Researcher: The target is the LTD domain of the intermediate filament protein ifp-1 from Caenorhabditis elegans.

Target sequence: NFQRFTRWYKGRVKISDVTADFVQLVNRSSKKSADVGGFKLIHEFGNKSVYVDLPVGLILAPKDSLKIYARGATHERGAVIAEIDFFDTTIHTNTSIRNTNNEVKSWFVYTS

Starting minibinder: DAELLRILREMRDDLKARQKRSPAPSIEIMIQVIGKRIKFLERRMNGGPSKYYPNEEFAEDAEPVTPEELVAETLETYRAIKRQLQ

Computed backbone of the complex, before any changes:
Amino acid sequence: NFQRFTRWYKGRVKISDVTADFVQLVNRSSKKSADVGGFKLIHEFGNKSVYVDLPVGLILAPKDSLKIYARGATHERGAVIAEIDFFDTTIHTNTSIRNTNNEVKSWFVYTS
Amino acid sequence: DAELLRILREMRDDLKARQKRSPAPSIEIMIQVIGKRIKFLERRMNGGPSKYYPNEEFAEDAEPVTPEELVAETLETYRAIKRQLQ
Repeated sequence: NFQRFTRWYKGRVKISDVTADFVQLVNRSSKKSADVGGFKLIHEFGNKSVYVDLPVGLILAPKDSLKIYARGATHERGAVIAEIDFFDTTIHTNTSIRNTNNEVKSWFVYTS
Repeated sequence: DAELLRILREMRDDLKARQKRSPAPSIEIMIQVIGKRIKFLERRMNGGPSKYYPNEEFAEDAEPVTPEELVAETLETYRAIKRQLQ
């Protein structure tokens, strides 16, 4: 079995969970909004990677969260969807979110 | 401590070489993370903070880390990434 954990995050936006159905981001600040427009989600598993660009204008209010869905998962209309049937949580995987300057803001790692 | 800094620099150099041969997002991230940890140790050696704060804005979310703990965690993560890519 793999352990899941967030190794590191910087600022107010954190990857709070990675499941087969979605990757969840949370704004940890109780006071400040987080503009995540143009941020890039990268889901690395084995020698493959899936990239998701977050739409311009996407803002997380204080304490708010956002799910980025796998294509095969049930989701509401207008959701941000990754081009993968399901995220991989059964092997070593690295999931990260990066700002528009390619700086890593959060990193979620499954390890063995 | 100069020994801890040497260890971090060796890991970063190894990852930089690996990134040239076989690029991977996880290697790129680890190079960035190690770079920030090297800067922390360099500042500490010049009178900076004695412990590392993983997230300065949300210090209550993570306990401050000693240099020794920081390097040990970095080594653990480095080894995990190498296993993932092998």

Modeller: All structures and binding outcomes here are computed predictions, not measurements.

Researcher: What comes of swapping the binder's aspartate 61 to glutamate and alanine 80 to tryptophan?

Modeller: Loop residue Asp61 hydrogen-bonds to target Tyr9 and forms a salt bridge with Arg28; Ala80, in helix 3, grazes target His92 and Thr111. Predicted binding is about the same, so the start remains the working design. Glu61 keeps only the bridge, while Trp80 packs against target Phe5, His92, Val109 and Thr111. Gains and losses may cancel.

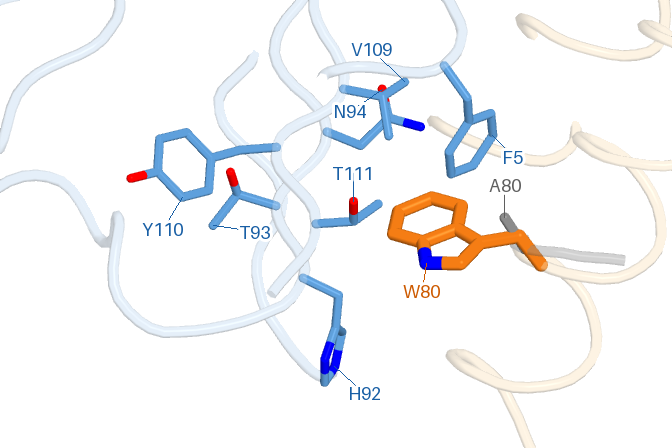
Alanine 80 to tryptophan near target Phe5, His92 and Val109, with the old side chain gray, the new orange and target residues blue. Dashes in these pictures mark polar contacts in a single prediction; the discussion ignores those that don't recur across predictions.

Researcher: And phenylalanine 58 to tyrosine, aspartate 61 to asparagine and glutamate 73 to aspartate?

Modeller: Loop residue Phe58 rests on target Gly11, Arg12, Arg28 and Ser29; Asp61 and helix 3's Glu73 pair with target Arg28 and Arg7, respectively. Predicted binding is probably weaker. No reliable pose emerges, though neutralizing Asp61 could cost a useful attraction.

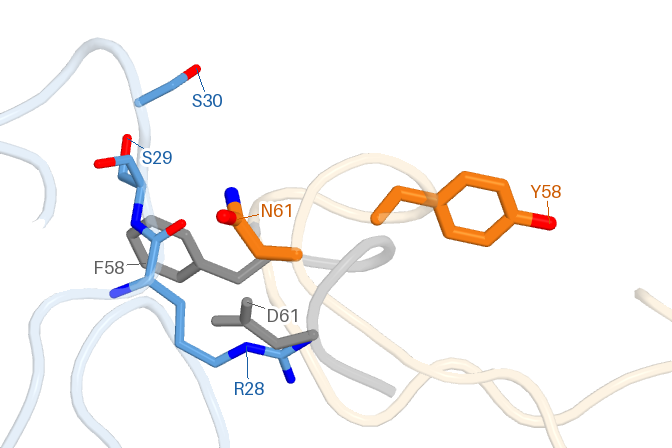
Aspartate 61 to asparagine and phenylalanine 58 to tyrosine, overlaid near target Arg28 and Ser29.

Researcher: What about alanine 24 to lysine, asparagine 55 to glycine and arginine 83 to lysine?

Modeller: Ala24 and Arg83 brush target Glu44 and Ser112, respectively; loop residue Asn55 hydrogen-bonds to the target backbone at Tyr9 and Gly11. Predicted binding hardly changes. Gly55 loses those bonds, but the binder shifts and Lys24 hydrogen-bonds to target Asn47, perhaps compensating.

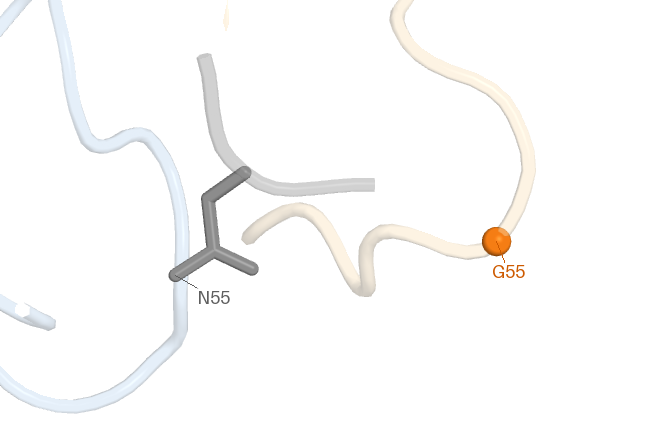
Asparagine 55 to glycine, with the old binder laid onto the new pose.

Researcher: Glutamate 28 to serine, methionine 30 to leucine and asparagine 55 to glutamate?

Modeller: In helix 2, Glu28 pairs with target Arg98 and hydrogen-bonds to Asn102, while Met30 touches target Trp107. Asn55 holds the target backbone. This variant has weaker predicted binding. Its placement is uncertain, but serine cannot form a salt bridge, which may contribute.

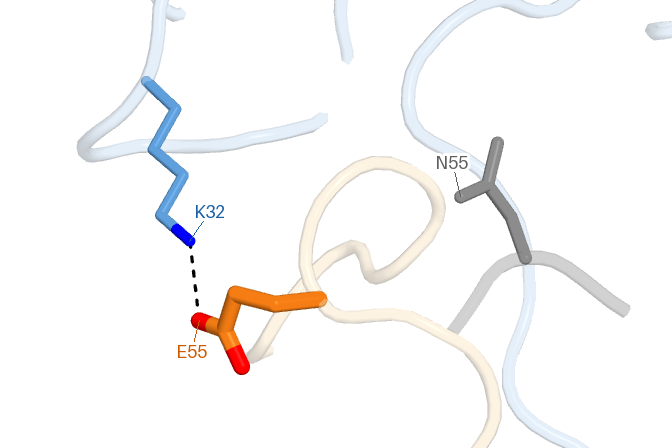
Asparagine 55 to glutamate, overlaid near target Lys32.

Researcher: How about serine 26 to asparagine, proline 54 to methionine and aspartate 61 to serine?

Modeller: Helix 2's Ser26 hydrogen-bonds to target Glu44 through both backbone and side chain. Pro54 skims target Trp8 and Tyr9, and Asp61 engages target Tyr9 and Arg28. Predicted binding is far weaker, with no trustworthy pose. Disturbing two polar anchors and a loop-stiffening proline together may be too much.

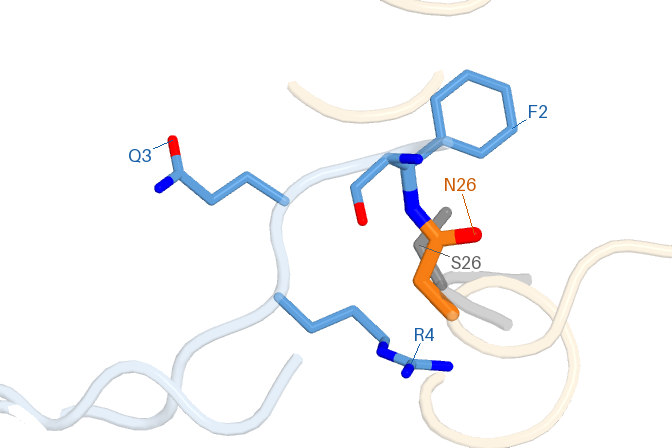
Serine 26 to asparagine, overlaid near target Phe2, Gln3 and Arg4.

Researcher: Methionine 30 to leucine, valine 33 to methionine and tyrosine 52 to tryptophan?

Modeller: Met30 and Val33 lie against target Trp107; the loop's Tyr52 grazes target Trp8. Predicted binding stays level. Both helix replacements still meet Trp107 and Met33 adds Trp8, while Trp52 finds no steady partner. The patch seems to accept similar hydrophobic side chains.

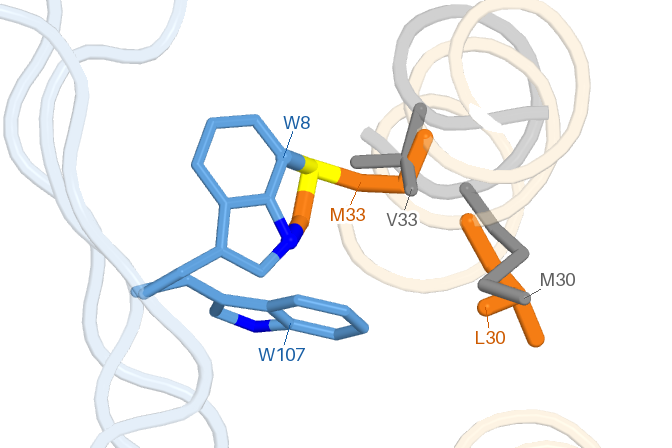
Valine 33 to methionine and methionine 30 to leucine beside target Trp8 and Trp107.

Researcher: What of proline 25 to tryptophan, methionine 30 to tryptophan and glutamate 76 to glycine?

Modeller: Helix 2's Pro25 sits on target Ile42 and Glu44, Met30 touches target Trp107, and Glu76 just reaches target Arg7. The prediction is weaker binding, without a dependable pose. The large rings may crowd the interface, and glycine may loosen helix 3.

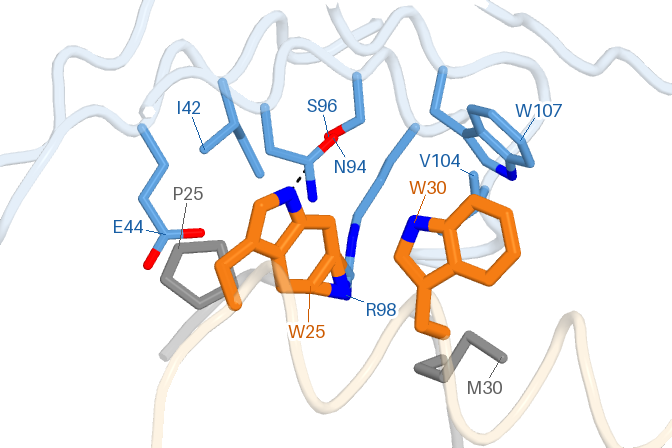
Proline 25 to tryptophan and methionine 30 to tryptophan near target Ile42, Glu44 and Trp107.

Researcher: Glutamate 28 to serine with phenylalanine 58 to aspartate?

Modeller: Glu28 holds target Arg98 and Asn102, and Phe58 covers the patch around target Arg12 and Arg28. Predicted binding weakens. The new contacts are unresolved, but giving up both a salt bridge and aromatic packing is a plausible cause.

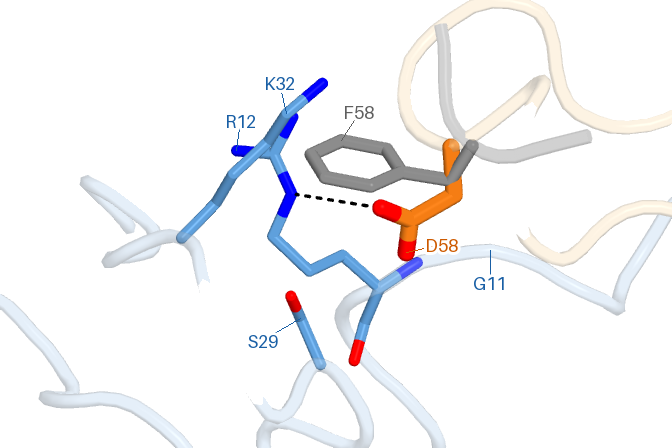
Phenylalanine 58 to aspartate, overlaid near target Gly11, Arg12 and Ser29.

Researcher: Asparagine 55 to valine with glutamate 57 to asparagine?

Modeller: Asn55 bonds to the target backbone, while Glu57 lightly touches target Gly11 and Arg12. Predicted binding is essentially unchanged. In a shifted pose Val55 loses contact, but Asn57 hydrogen-bonds to target Arg12, possibly replacing one loop attachment with another.

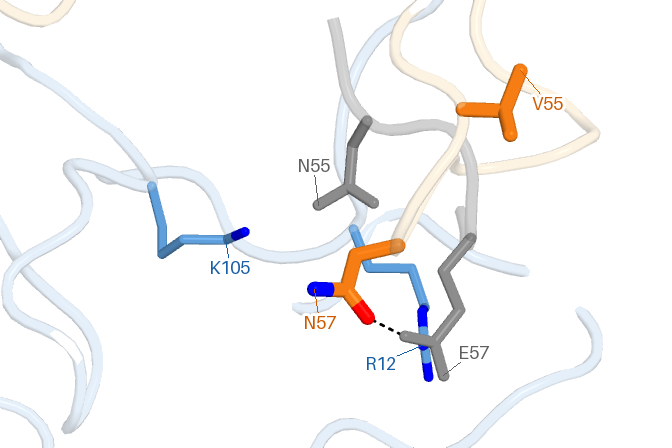
Glutamate 57 to asparagine and asparagine 55 to valine, overlaid near target Arg12 and Lys105.

Researcher: And alanine 24 to serine, glutamate 28 to serine and phenylalanine 58 to aspartate?

Modeller: Ala24 skims target Glu44, Glu28 pairs with target Arg98, and Phe58 lies on the target's Arg28 patch. Predicted binding is weaker and the pose unsettled. Ser24 apparently cannot make up for the other two swaps.

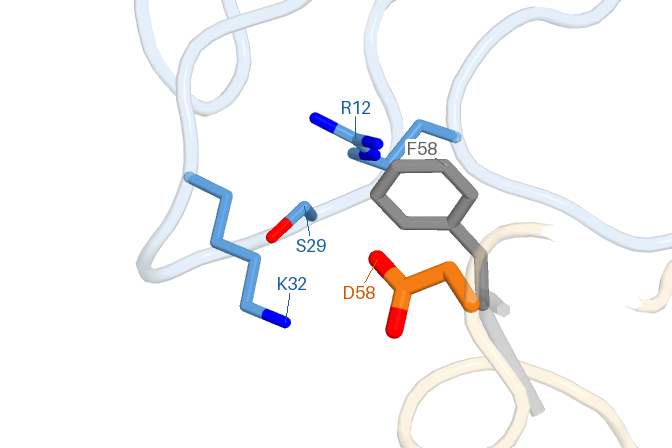
Phenylalanine 58 to aspartate, overlaid near target Arg12, Ser29 and Lys32.

Researcher: Lysine 36 to aspartate with arginine 83 to lysine?

Modeller: Helix 2's Lys36 sits near target Lys10, another positive charge; helix 3's Arg83 brushes target Ser112. Predicted binding is stronger, and this becomes the working design. Asp36 forms a salt bridge with target Lys10, and binder Ile29 and Gln32 gain packing on target Ser96 and Val104, respectively. Lys83 has no lasting contact. Turning repulsion into attraction is a likely explanation, though neither swap appears alone.

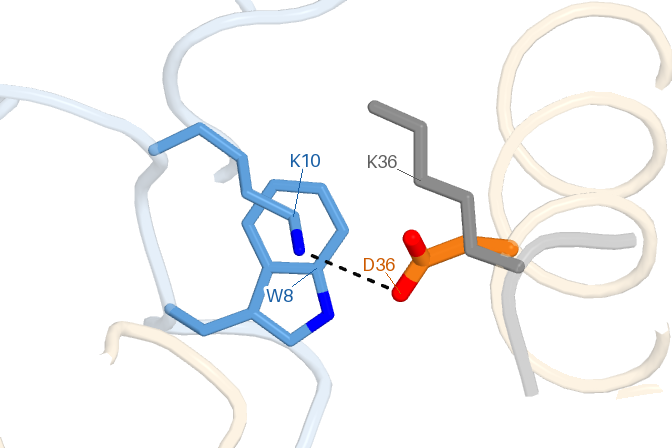
Lysine 36 to aspartate beside target Trp8 and Lys10.

Researcher: What about aspartate 61 to glutamate, threonine 77 to leucine and alanine 80 to tryptophan?

Modeller: Asp61 engages target Tyr9 and Arg28, helix 3's Thr77 touches target Trp107, and Ala80 now lacks a steady partner. Predicted binding strengthens, so all three carry forward. Glu61 only grazes Arg28, Leu77 meets Trp107, and Trp80 covers target His92, Val109 and Thr111. The other two swaps together were neutral earlier, suggesting that nonpolar leucine suits the target's tryptophan, though the surrounding design also differs.

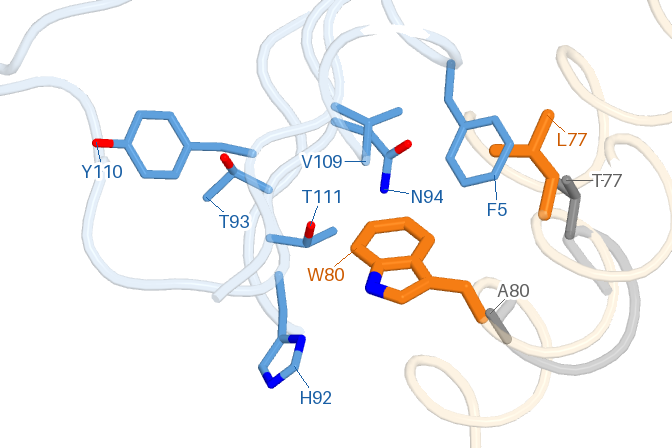
Alanine 80 to tryptophan and threonine 77 to leucine, with target His92, Val109 and Thr111.

Researcher: Glutamate 28 to aspartate, phenylalanine 58 to glutamate and glutamate 73 to arginine?

Modeller: Glu28 holds target Arg98 and Asn102; Phe58 now touches target Tyr9, Arg28 and Ser29; Glu73 has no stable partner. Predicted binding is similar, so the working design stays. Asp28 keeps the Arg98 bridge and Glu58 forms one with Arg28, but binder Met30 and Val33 leave target Trp107. Added charge pairing may offset lost packing.

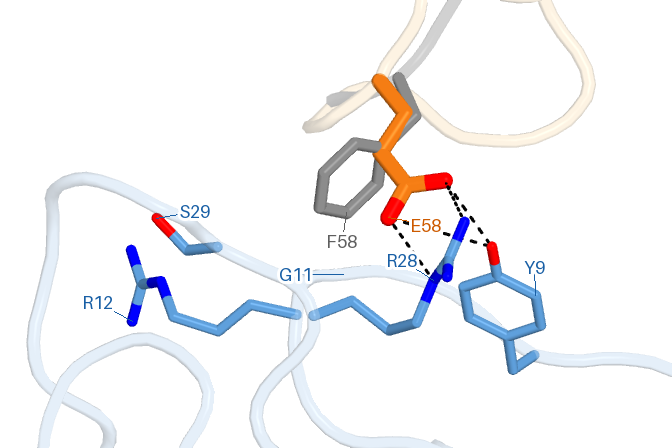
Phenylalanine 58 to glutamate near target Tyr9, Arg28 and Ser29.

Researcher: Isoleucine 29 to threonine, asparagine 55 to aspartate and tryptophan 80 to alanine?

Modeller: Helix 2's Ile29 touches target Ser96, Val104 and Trp107. Asn55 bonds to the target backbone at Tyr9 and Gly11, and Trp80 covers the target's His92 patch. Predicted binding is stronger, making this the working design. Thr29 hydrogen-bonds to target Arg98 while still meeting Val104 and Trp107. Asp55 keeps the Gly11 bond and lies against target Lys10; Ala80 makes only glancing contact. The hydroxyl and the added negative charge may suit these basic residues, but no single swap can take the credit.

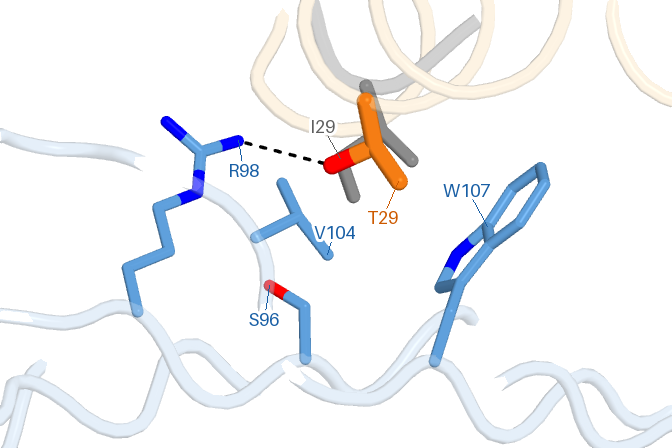
Isoleucine 29 to threonine among target Ser96, Arg98, Val104 and Trp107.

Researcher: How about alanine 24 to serine, alanine 80 to tryptophan and leucine 85 to glutamine?

Modeller: Ala24 brushes target Glu44, Ala80 skims target His92 and Thr111, and Leu85 has no regular contact. Predicted binding is slightly weaker. Ser24 and Gln85 add no contacts, and Trp80 packs only against target Val109. Binder Val33 and Asp36 lose target Trp8, which may outweigh gains elsewhere.

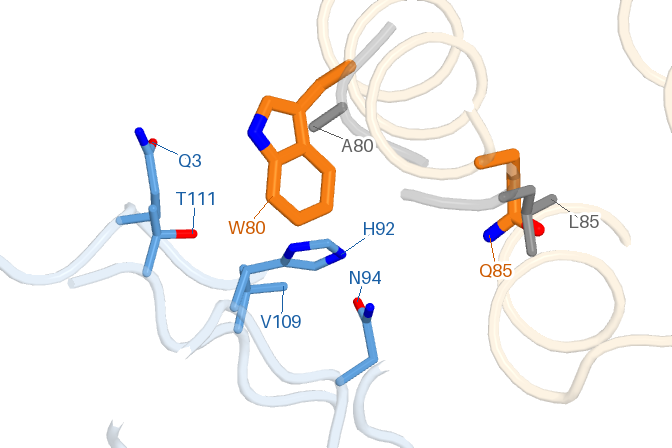
Alanine 80 to tryptophan and leucine 85 to glutamine, with target His92, Val109 and Thr111.

Researcher: Methionine 30 to phenylalanine with alanine 80 to tryptophan?

Modeller: Met30 rests on target Trp107, and Ala80 grazes target His92 and Thr111. Binding is predicted to be weaker. Phe30 keeps Trp107, and Trp80 packs broadly and bonds to Thr111's backbone. However, binder Ile81 loses Trp107 and binder Gln84 loses its hydrogen bond to target Asn94, so the added bulk may displace useful neighbors.

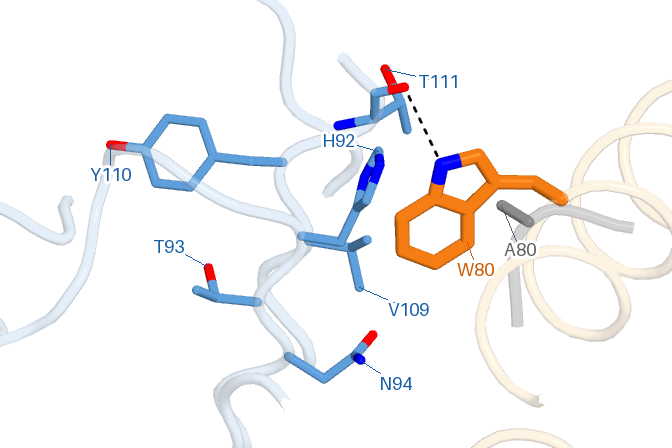
Alanine 80 to tryptophan near target His92, Asn94 and Thr111.

Researcher: Methionine 45 to leucine with phenylalanine 58 to glutamate?

Modeller: Helix 2's Met45 has no steady target partner; Phe58 covers target Gly11, Arg12, Arg28 and Ser29. The result is slightly weaker predicted binding. Leu45 stays uninvolved, and Glu58 merely skims the surface. This time it makes no bridge to Arg28, perhaps leaving the ring's loss uncompensated.

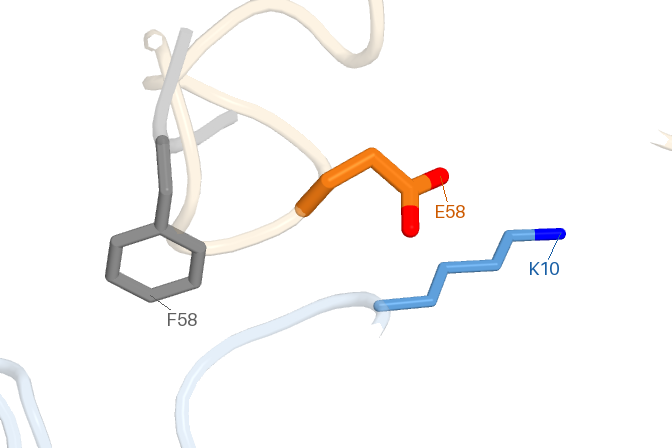
Phenylalanine 58 to glutamate, overlaid near target Lys10.

Researcher: And glutamate 10 to aspartate with alanine 80 to tryptophan?

Modeller: Helix 1's Glu10 makes no lasting target contact, and Ala80 brushes target His92 and Thr111. Predicted binding comes out weaker. Asp10 remains uninvolved, while Trp80 packs widely and bonds to the backbone of target Ile91. Binder Ser26 and Gln84 both lose contacts with target Asn94, which may matter. Yet Gln84 also lost that bond in an improved variant carrying Trp80, so context seems important.

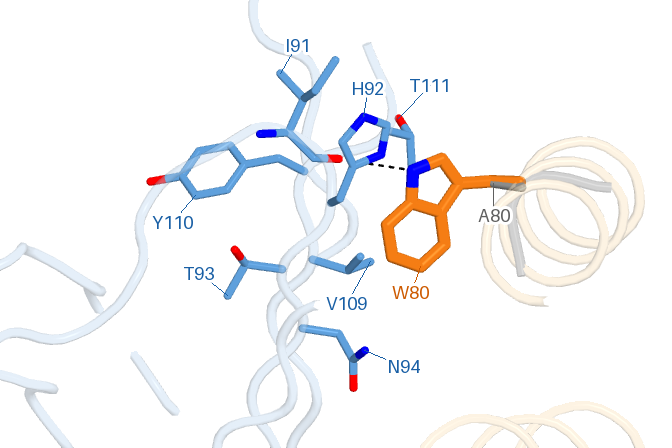
Alanine 80 to tryptophan near target Ile91, His92 and Asn94.

Researcher: Which design is best overall?

Modeller: The working design, whose predicted binding is far stronger than the start's, with moderate confidence in the interface. It carries isoleucine 29 to threonine, lysine 36 to aspartate, asparagine 55 to aspartate, aspartate 61 to glutamate, threonine 77 to leucine and arginine 83 to lysine.

Its sequence: DAELLRILREMRDDLKARQKRSPAPSIETMIQVIGDRIKFLERRMNGGPSKYYPDEEFAEEAEPVTPEELVAETLELYRAIKKQLQ

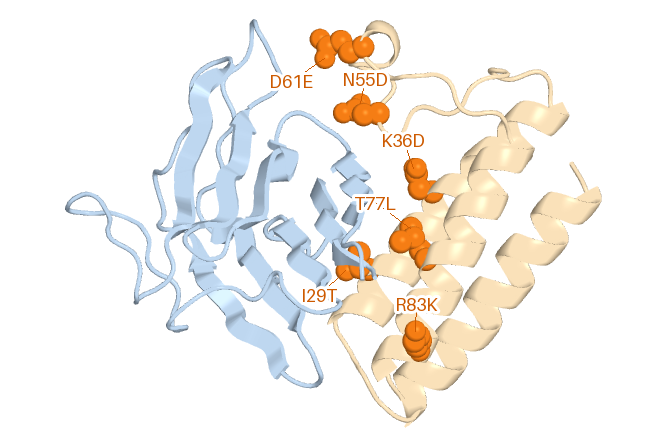
The final complex, with the target pale blue, the binder pale orange and side chains that differ from the start as orange spheres.

Researcher: What does this target want from a binder?

Modeller: The predictions favor acidic side chains facing its positive charges: binder Glu28, Asp36, Glu57 and Glu61 pair with target Arg98, Lys10, Lys32 and Arg28, respectively. They also favor medium-sized hydrophobic residues at binder positions 30, 33 and 81 around target Trp107, with binder Leu77 ending up against target Thr6.

On the binder's helices, keep Pro25 and Ser26 at target Glu44, Thr29 at target Arg98, and Gln84 at target His92 and Asn94. In its loop, the best design uses Asp55 to bond to the target backbone and Phe58 for packing.

Avoid a positive charge facing target Lys10, and be wary of removing the acid at binder position 28 or placing large rings at 25 and 30. Tryptophan at 80 adds contacts without reliably strengthening predicted binding. Because the swaps come in groups, each of these preferences remains an inference.